# Tuning a minibinder against a DUF2000 protein

The target is a DUF2000 domain-containing protein from Actinomycetes.

Target sequence: MQKTYKTRPRADRQSHSMSTESMGTESANKSESKGRGGSEGESAGSPAQGAGPAPGTRFDTKIAVLLRDDLETWQRLNVTAFLVSGLGPQVPEVVGEPYEDADGVGYLPMFRQPVLIFEGTKETLKAAHTRALSRALPRALFTRDLFATGNDHDNRAAVRAVPTTDLDLVGLAVYGPRNAVDKTFKGARMHP

Starting minibinder: DELEQLFMKLIDAYEAAGLSNDEQYRAAKAVLSEEDYEDYVEWKAELDEQLAEWDARDARYFD

Here is the predicted structure of the unmutated complex.
Amino acid sequence: MQKTYKTRPRADRQSHSMSTESMGTESANKSESKGRGGSEGESAGSPAQGAGPAPGTRFDTKIAVLLRDDLETWQRLNVTAFLVSGLGPQVPEVVGEPYEDADGVGYLPMFRQPVLIFEGTKETLKAAHTRALSRALPRALFTRDLFATGNDHDNRAAVRAVPTTDLDLVGLAVYGPRNAVDKTFKGARMHP
Amino acid sequence: DELEQLFMKLIDAYEAAGLSNDEQYRAAKAVLSEEDYEDYVEWKAELDEQLAEWDARDARYFD
């Protein structure tokens, strides 16, 4: 791991806690998008040119990452990379075609749509986690414990040892319809 | 928290019912206490502002 830069301390730490009323609410969650394989352009009525969407085209889905605001710069970079790594295999339609340079050298494909990066407090992450579960969105997590583990097996064991409500999240990635992803991340800030 | 979960559930239901923004406020006022409605208004306004900000940024991502 490379040495990182100093970051500013978190300044904002408020919690709001109140009993809920279940009057007239429905836990209807219609925004479920299963990842579907497809390298076709998925734009609604936009032309498909054998490449990705036309400039300025908005995607119907979002890949979004929420990072804990007390992470060092290197941690933010590393956590982001880990969080999105499973999305390609699980949601192949978000991965584009391989790259090639002017000399014909080939390179691995990457996401064909943006990854939006946000930051927030421990409370923001907890709320987003709850909403992602409630909305059944595909999700990846990174807990603080994972900085202290030494291999993939121990990573999974560290997560398995902690109940959902007690996870010390430092990162969360979600994928799904725009509206659902945005609502999941309410209260977060776009990462500077 | 539980109050924010309630607000989100209401907003989801109102959107599924096709209510306009004004209709959503009226519907929420009819079912929430005055205190909770004041919180709902502030919370929803913050949500709407964030969504608009993020939507505008997304529209410029490839430009």

Nothing here is measured in a lab: all structures and effects on binding are computed predictions.

## 1. Is E15K/R57D/D58Y/D63T an upgrade?

No, it is a predicted downgrade. In the parent sequence, E15 on helix 1 forms a salt bridge with target K183. On helix 3, D58 pairs with target K62 and R178, and R57 rests against target M190; terminal D63 only grazes target G56. The mutant cannot be placed reliably, but removing acids that face basic residues is a plausible cause.

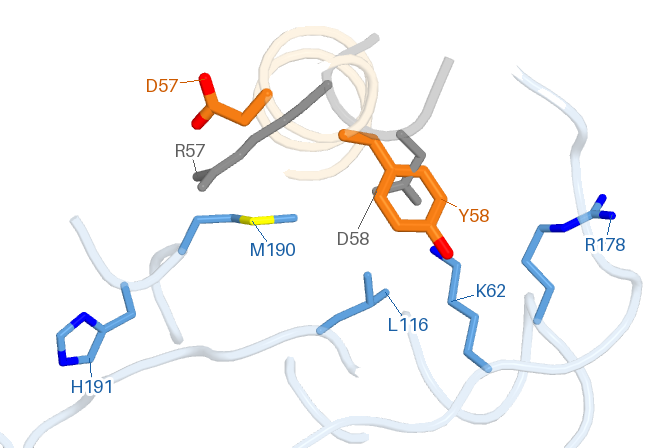
D58Y and R57D near target K62, R178 and M190, with old side chains gray, new ones orange and target residues blue. Dashes in these pictures mark polar contacts in a single prediction; some don't hold up in repeat predictions, and the text doesn't count them.

## 2. Could L3F/E15Q/F62R/D63N cost the binder some of its grip?

Yes, the predicted grip loosens. Binder L3 and D63 have little contact to lose, but E15Q neutralizes a partner of target K183, and F62R removes the ring lying against target F59 and P114. No dependable binding geometry emerges, so the starting design remains the parent sequence.

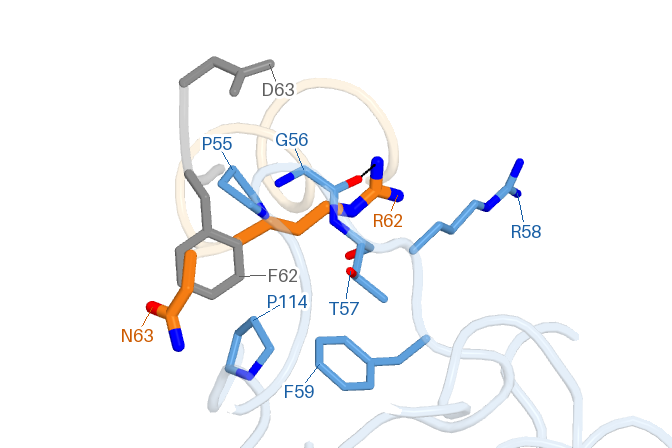
F62R and D63N beside target G56, F59 and P114.

## 3. Is E4D/M8F a stronger binder than the parent sequence, or a weaker one?

A stronger one, by prediction. On helix 1, the shorter D4 keeps the salt bridge to target R131. F8 packs against target R131 and K183, as methionine does, and also reaches K186; a flat ring may suit the long hydrocarbon stems of these residues. The binder shifts, and its F62 gains packing with target G56 and T57, plus a backbone hydrogen bond to G56. Both mutations carry forward and share the credit.

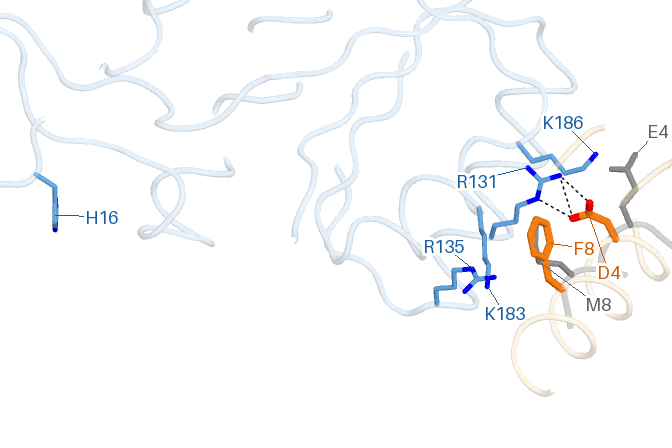
M8F and E4D with target R131, K183 and K186.

## 4. Is D12L an upgrade?

No, it is a large predicted downgrade. Binder D12, on helix 1, forms salt bridges with target R135 and K183, which leucine cannot do. The mutant's placement is uncertain, but this lone mutation suggests that the acid is an important anchor.

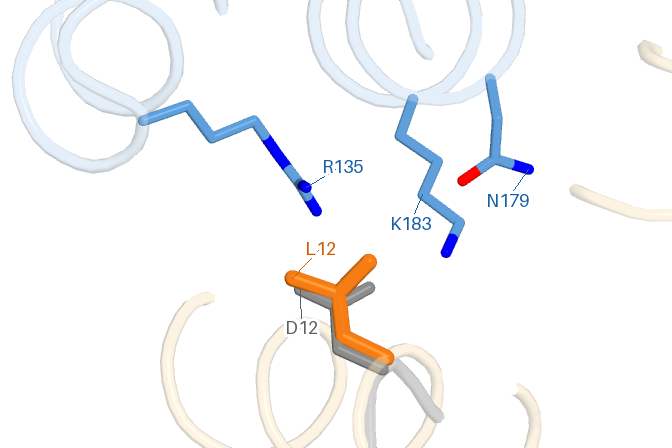
D12L overlaid on the parent's pose, near target R135 and K183.

## 5. Could D12E/Q50V/D55Q/F62S loosen the binder's hold?

Yes, the modelled hold loosens sharply. D12E lengthens the acid facing target R135 and K183. On helix 3, Q50V removes an amide that hydrogen-bonds to the backbone of target G187, D55Q neutralizes the partner of target R58, and F62S takes away the ring lying along target G56 to F59. With no trustworthy complex, the damage cannot be apportioned.

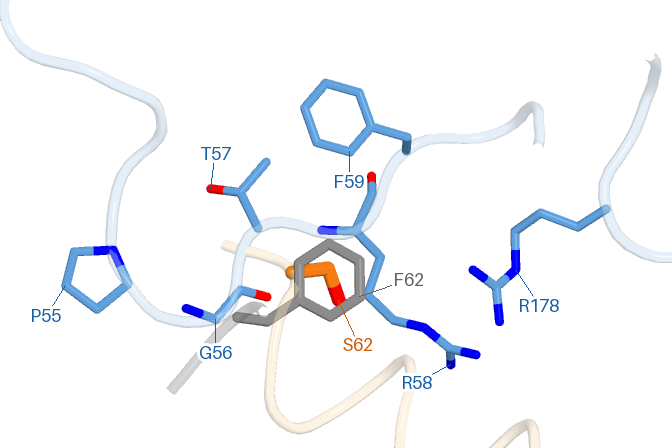
F62S overlaid on the parent's pose, beside target G56 to F59.

## 6. Does E46K/L51K make a stronger binder or a weaker one?

A weaker one, the model predicts. Both sites are on helix 3. E46 pairs with target K186, whereas K46 finds no lasting partner. K51 keeps leucine's packing against target D182 and adds a hydrogen bond to N179. As the binder moves, its E15 also bonds to target N179, but its F62 lets go of target G56 and T57. The new bonds apparently fail to cover the losses.

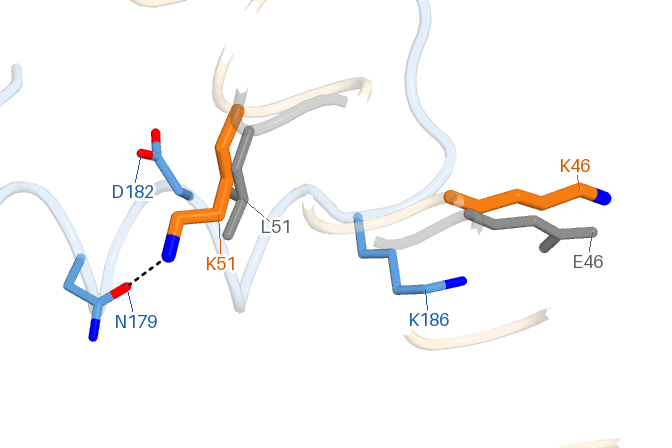
L51K and E46K with target N179, D182 and K186.

## 7. Is D55T/D58I/Y61I/F62Y an upgrade?

No, the prediction is a steep downgrade. Helix 3 loses the acids that pair with target R58, K62 and R178, along with the Y61 ring that meets target P114 and L116. F62Y adds a hydroxyl to the ring beside target F59. Lost charge pairing is a reasonable suspect, though the new contacts are unresolved.

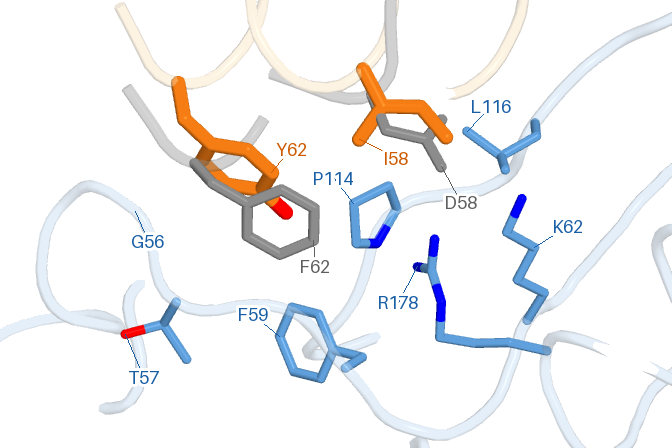
F62Y and D58I overlaid on the parent's pose, near target F59, K62 and R178.

## 8. Could E15Y/F62W cost the binder some grip?

Yes, much of the predicted grip goes. E15Y gives up the charge that pairs with target K183, while F62W puts a larger ring where phenylalanine fits along target G56 to F59. Either could be responsible, and the mutant has no reliable pose to tell them apart.

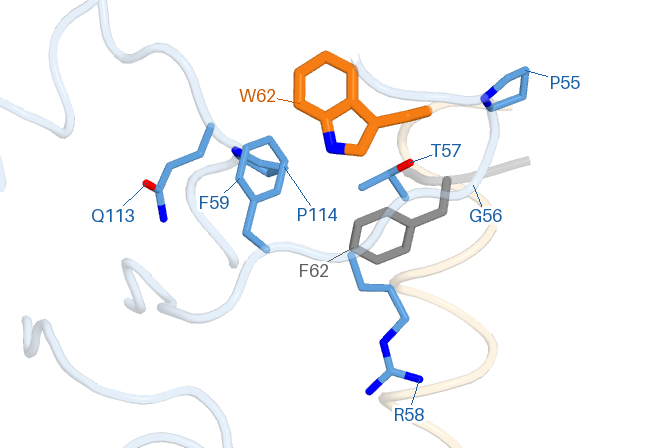
F62W near target G56 to F59 and P114.

## 9. Which describes D12F/E46D/R57P/Y61N better: stronger or weaker?

Far weaker, as computed. D12F removes the acid between target R135 and K183, E46D shortens the partner of target K186, and Y61N drops the ring against target P114 and L116. R57P, facing target M190, puts a helix-breaking proline into helix 3. Each is a possible liability, and the model cannot settle on a complex.

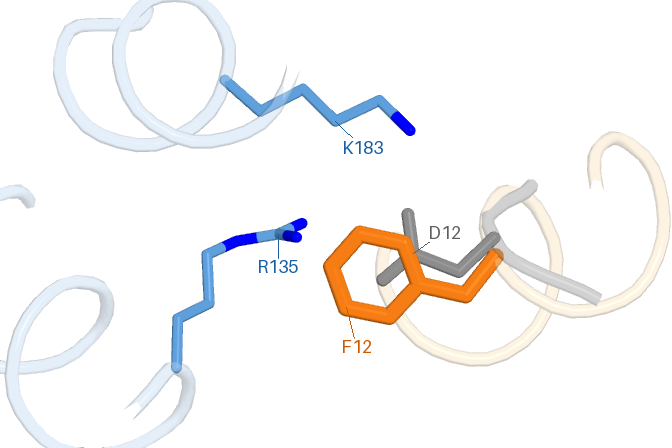
D12F overlaid on the parent's pose, with target R135 and K183.

## 10. Is E46A/W54I/R57Y/F62Y an upgrade?

Yes, it is a predicted upgrade, despite several lost contacts along helix 3. A46 gives up the salt bridge to target K186. I54 keeps tryptophan's contacts with target F118 and D182 but not F185 or M190. Y57 takes over arginine's packing against target M190, and Y62 stays along the same target loop, trading a hydrogen bond with G56 for one to the backbone of F59.

The binder resettles: its Y61 leaves target L116, while its Q50 gains a hydrogen bond to the backbone of target F185 and packing against K186. A smaller residue at 54 may let the helix seat better, but no mutation is tested alone. All four join the parent sequence.

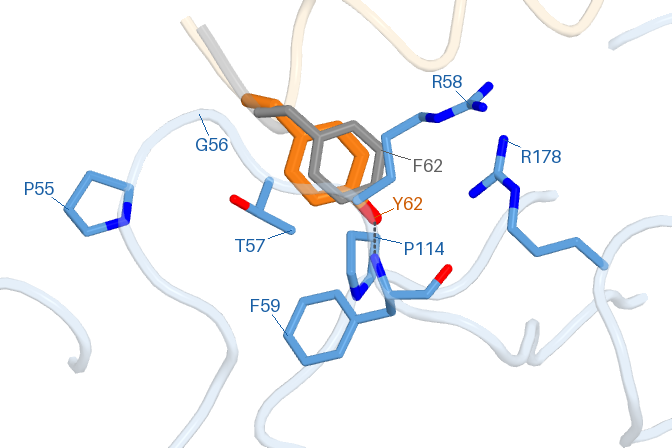
F62Y beside target G56 to F59, P114 and R178.

## 11. Could E15K/L47F weaken the grip?

Yes, the expected grip weakens greatly. E15K puts a positive charge where an acid pairs with target K183, and L47F enlarges a helix 3 residue lying against target K186. The resulting geometry is unclear. Every mutant replacing binder E15 has fared worse, though always with other mutations present.

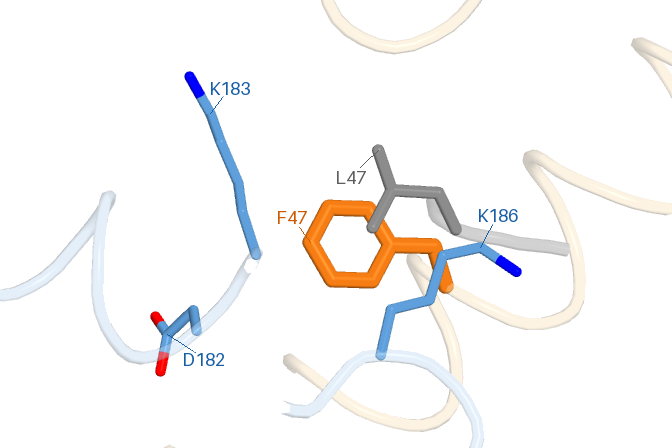
L47F with target D182, K183 and K186.

## 12. Is the D4E mutant a stronger binder or a weaker one?

It is predicted to be weaker. Either acid on helix 1 forms a salt bridge with target R131, so the contacts do not explain the difference. This reversal does show that aspartate is favored in its own right in the current parent sequence, and D4 stays.

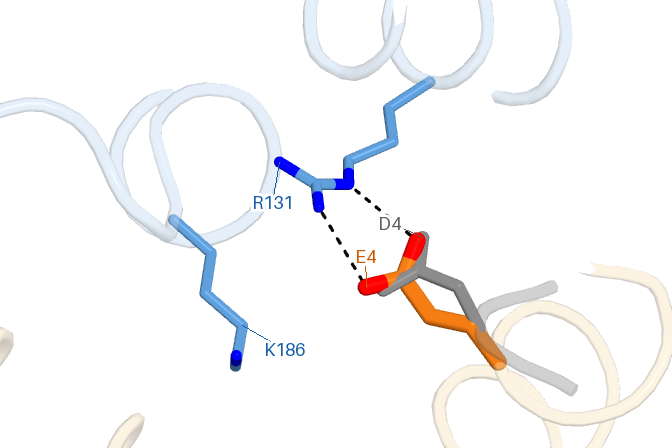
D4E with target R131 and K186.

## 13. Is D55R an upgrade?

Yes, the model calls it an upgrade. On helix 3, D55 pairs with target R58 but sits near the like charge of target D182. Arginine gives up the former and makes a salt bridge with the latter. It also hydrogen-bonds to target N179 and packs against R178, despite their shared positive charge.

The binder shifts, so its Y61 and Y62 hydrogen-bond to the backbones of target F59 and T61, respectively, and Y62 trades packing with target R58 for K62. Turning repulsion into attraction at target D182 probably helps. D55R is kept.

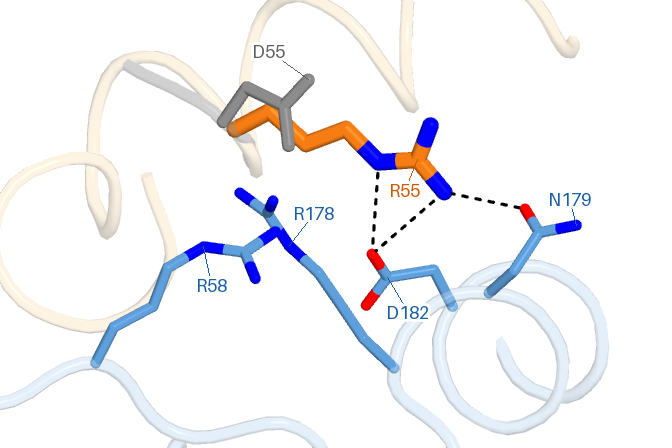
D55R among target R58, R178, N179 and D182.

## 14. Could L51F/D58G cost the binder some of its hold?

Yes, the predicted hold drops heavily. F51 adds target K183 to leucine's contact with D182, but G58 loses the salt bridges to target K62 and R178 and the packing against L116. Binder Y61 and Y62 also lose their new hydrogen bonds. Glycine may both remove an anchor and fray helix 3, though the ring at 51 could share the blame.

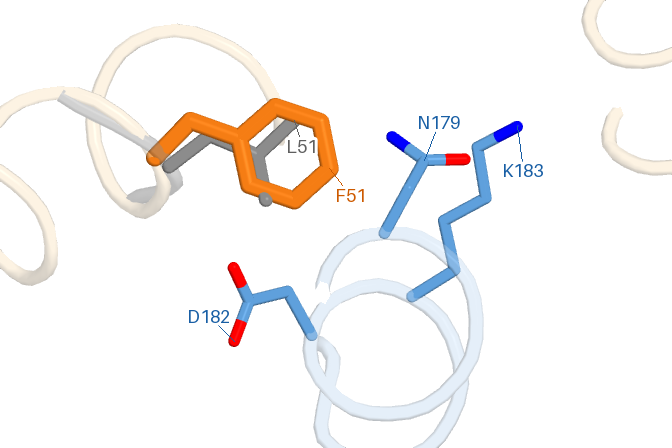
L51F near target N179, D182 and K183.

## 15. Does L51Y give a stronger binder or a weaker one?

A much weaker one, by prediction. Tyrosine packs against target D182 just as leucine does, but the binder moves and its R55 ends up near the positive target K62. Lysine and phenylalanine at 51 also appear in losing mutants, suggesting that the more compact leucine seats helix 3 better.

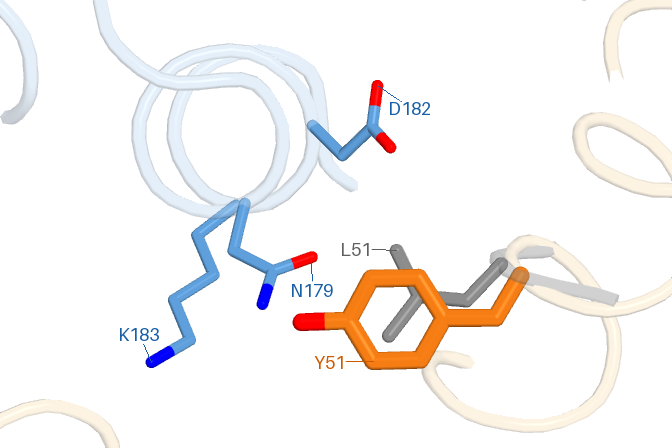
L51Y near target N179, D182 and K183, with the parent overlaid on the mutant's pose.

## 16. Is I54R/R55D/Y57A/D58E an upgrade?

No, it is a major predicted downgrade. Binder R54 still touches target F118 and adds hydrogen bonds to the backbones of F185 and A188. However, D55 abandons target R178, N179 and D182 for R58; A57 loses target L116 and only skims M190; and E58 keeps target K62 but swaps R178 for R58.

In the shifted complex, binder R60 and Y61 gain contacts while Q50 and E53 lose some. Undoing D55R probably contributes to the decline, and the parent sequence stands.

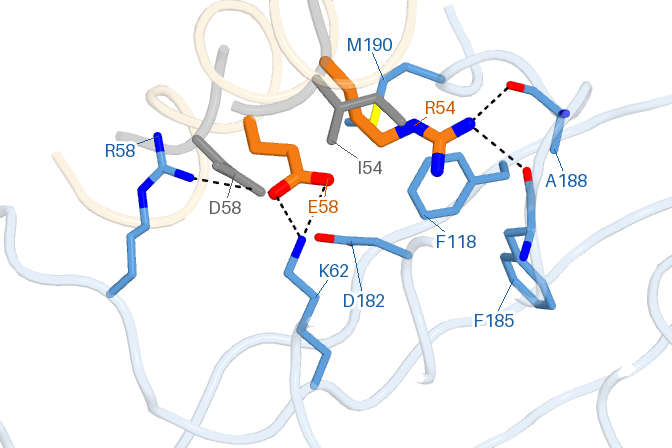
D58E and I54R near target R58, K62, F118 and F185, with the parent overlaid on the mutant's pose.

## What this target wants from a binder

The best design carries E4D, M8F, E46A, W54I, D55R, R57Y and F62Y. It has a confidently modelled interface and is predicted to bind far better than the starting design.

Its sequence: DELDQLFFKLIDAYEAAGLSNDEQYRAAKAVLSEEDYEDYVEWKAALDEQLAEIRAYDARYYD

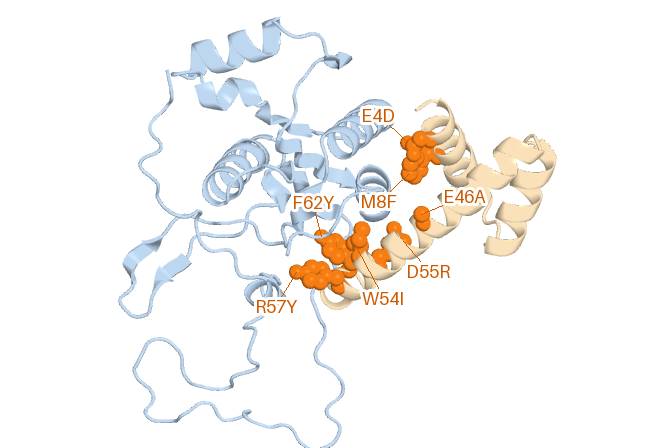
The whole final complex, with the target pale blue, the binder pale orange and side chains that differ from the start as orange spheres.

On binder helix 1, the predictions favor acids facing the target's basic residues: D4 for R131, D12 for R135 and K183, and E15 for K183. Single mutations support aspartate over glutamate at 4 and over leucine at 12. Binder F8 packs among the same basic side chains, though its benefit is not isolated.

On helix 3, they favor Q50 for bonding to the target's backbone, and moderately sized hydrophobic residues at 47, 51 and 54 against target K186, D182 and F118. Charges should match their local partners: arginine at 55 for target D182, and aspartate at 58 for target K62 and R178. Tyrosines at 57, 61 and 62 cover target M190, P114 and F59, although the evidence for them comes from combined mutations.

The predictions argue against stripping the acids at binder positions 12, 15 and 58, placing an aromatic ring at 51 and, less directly, putting proline or glycine into helix 3.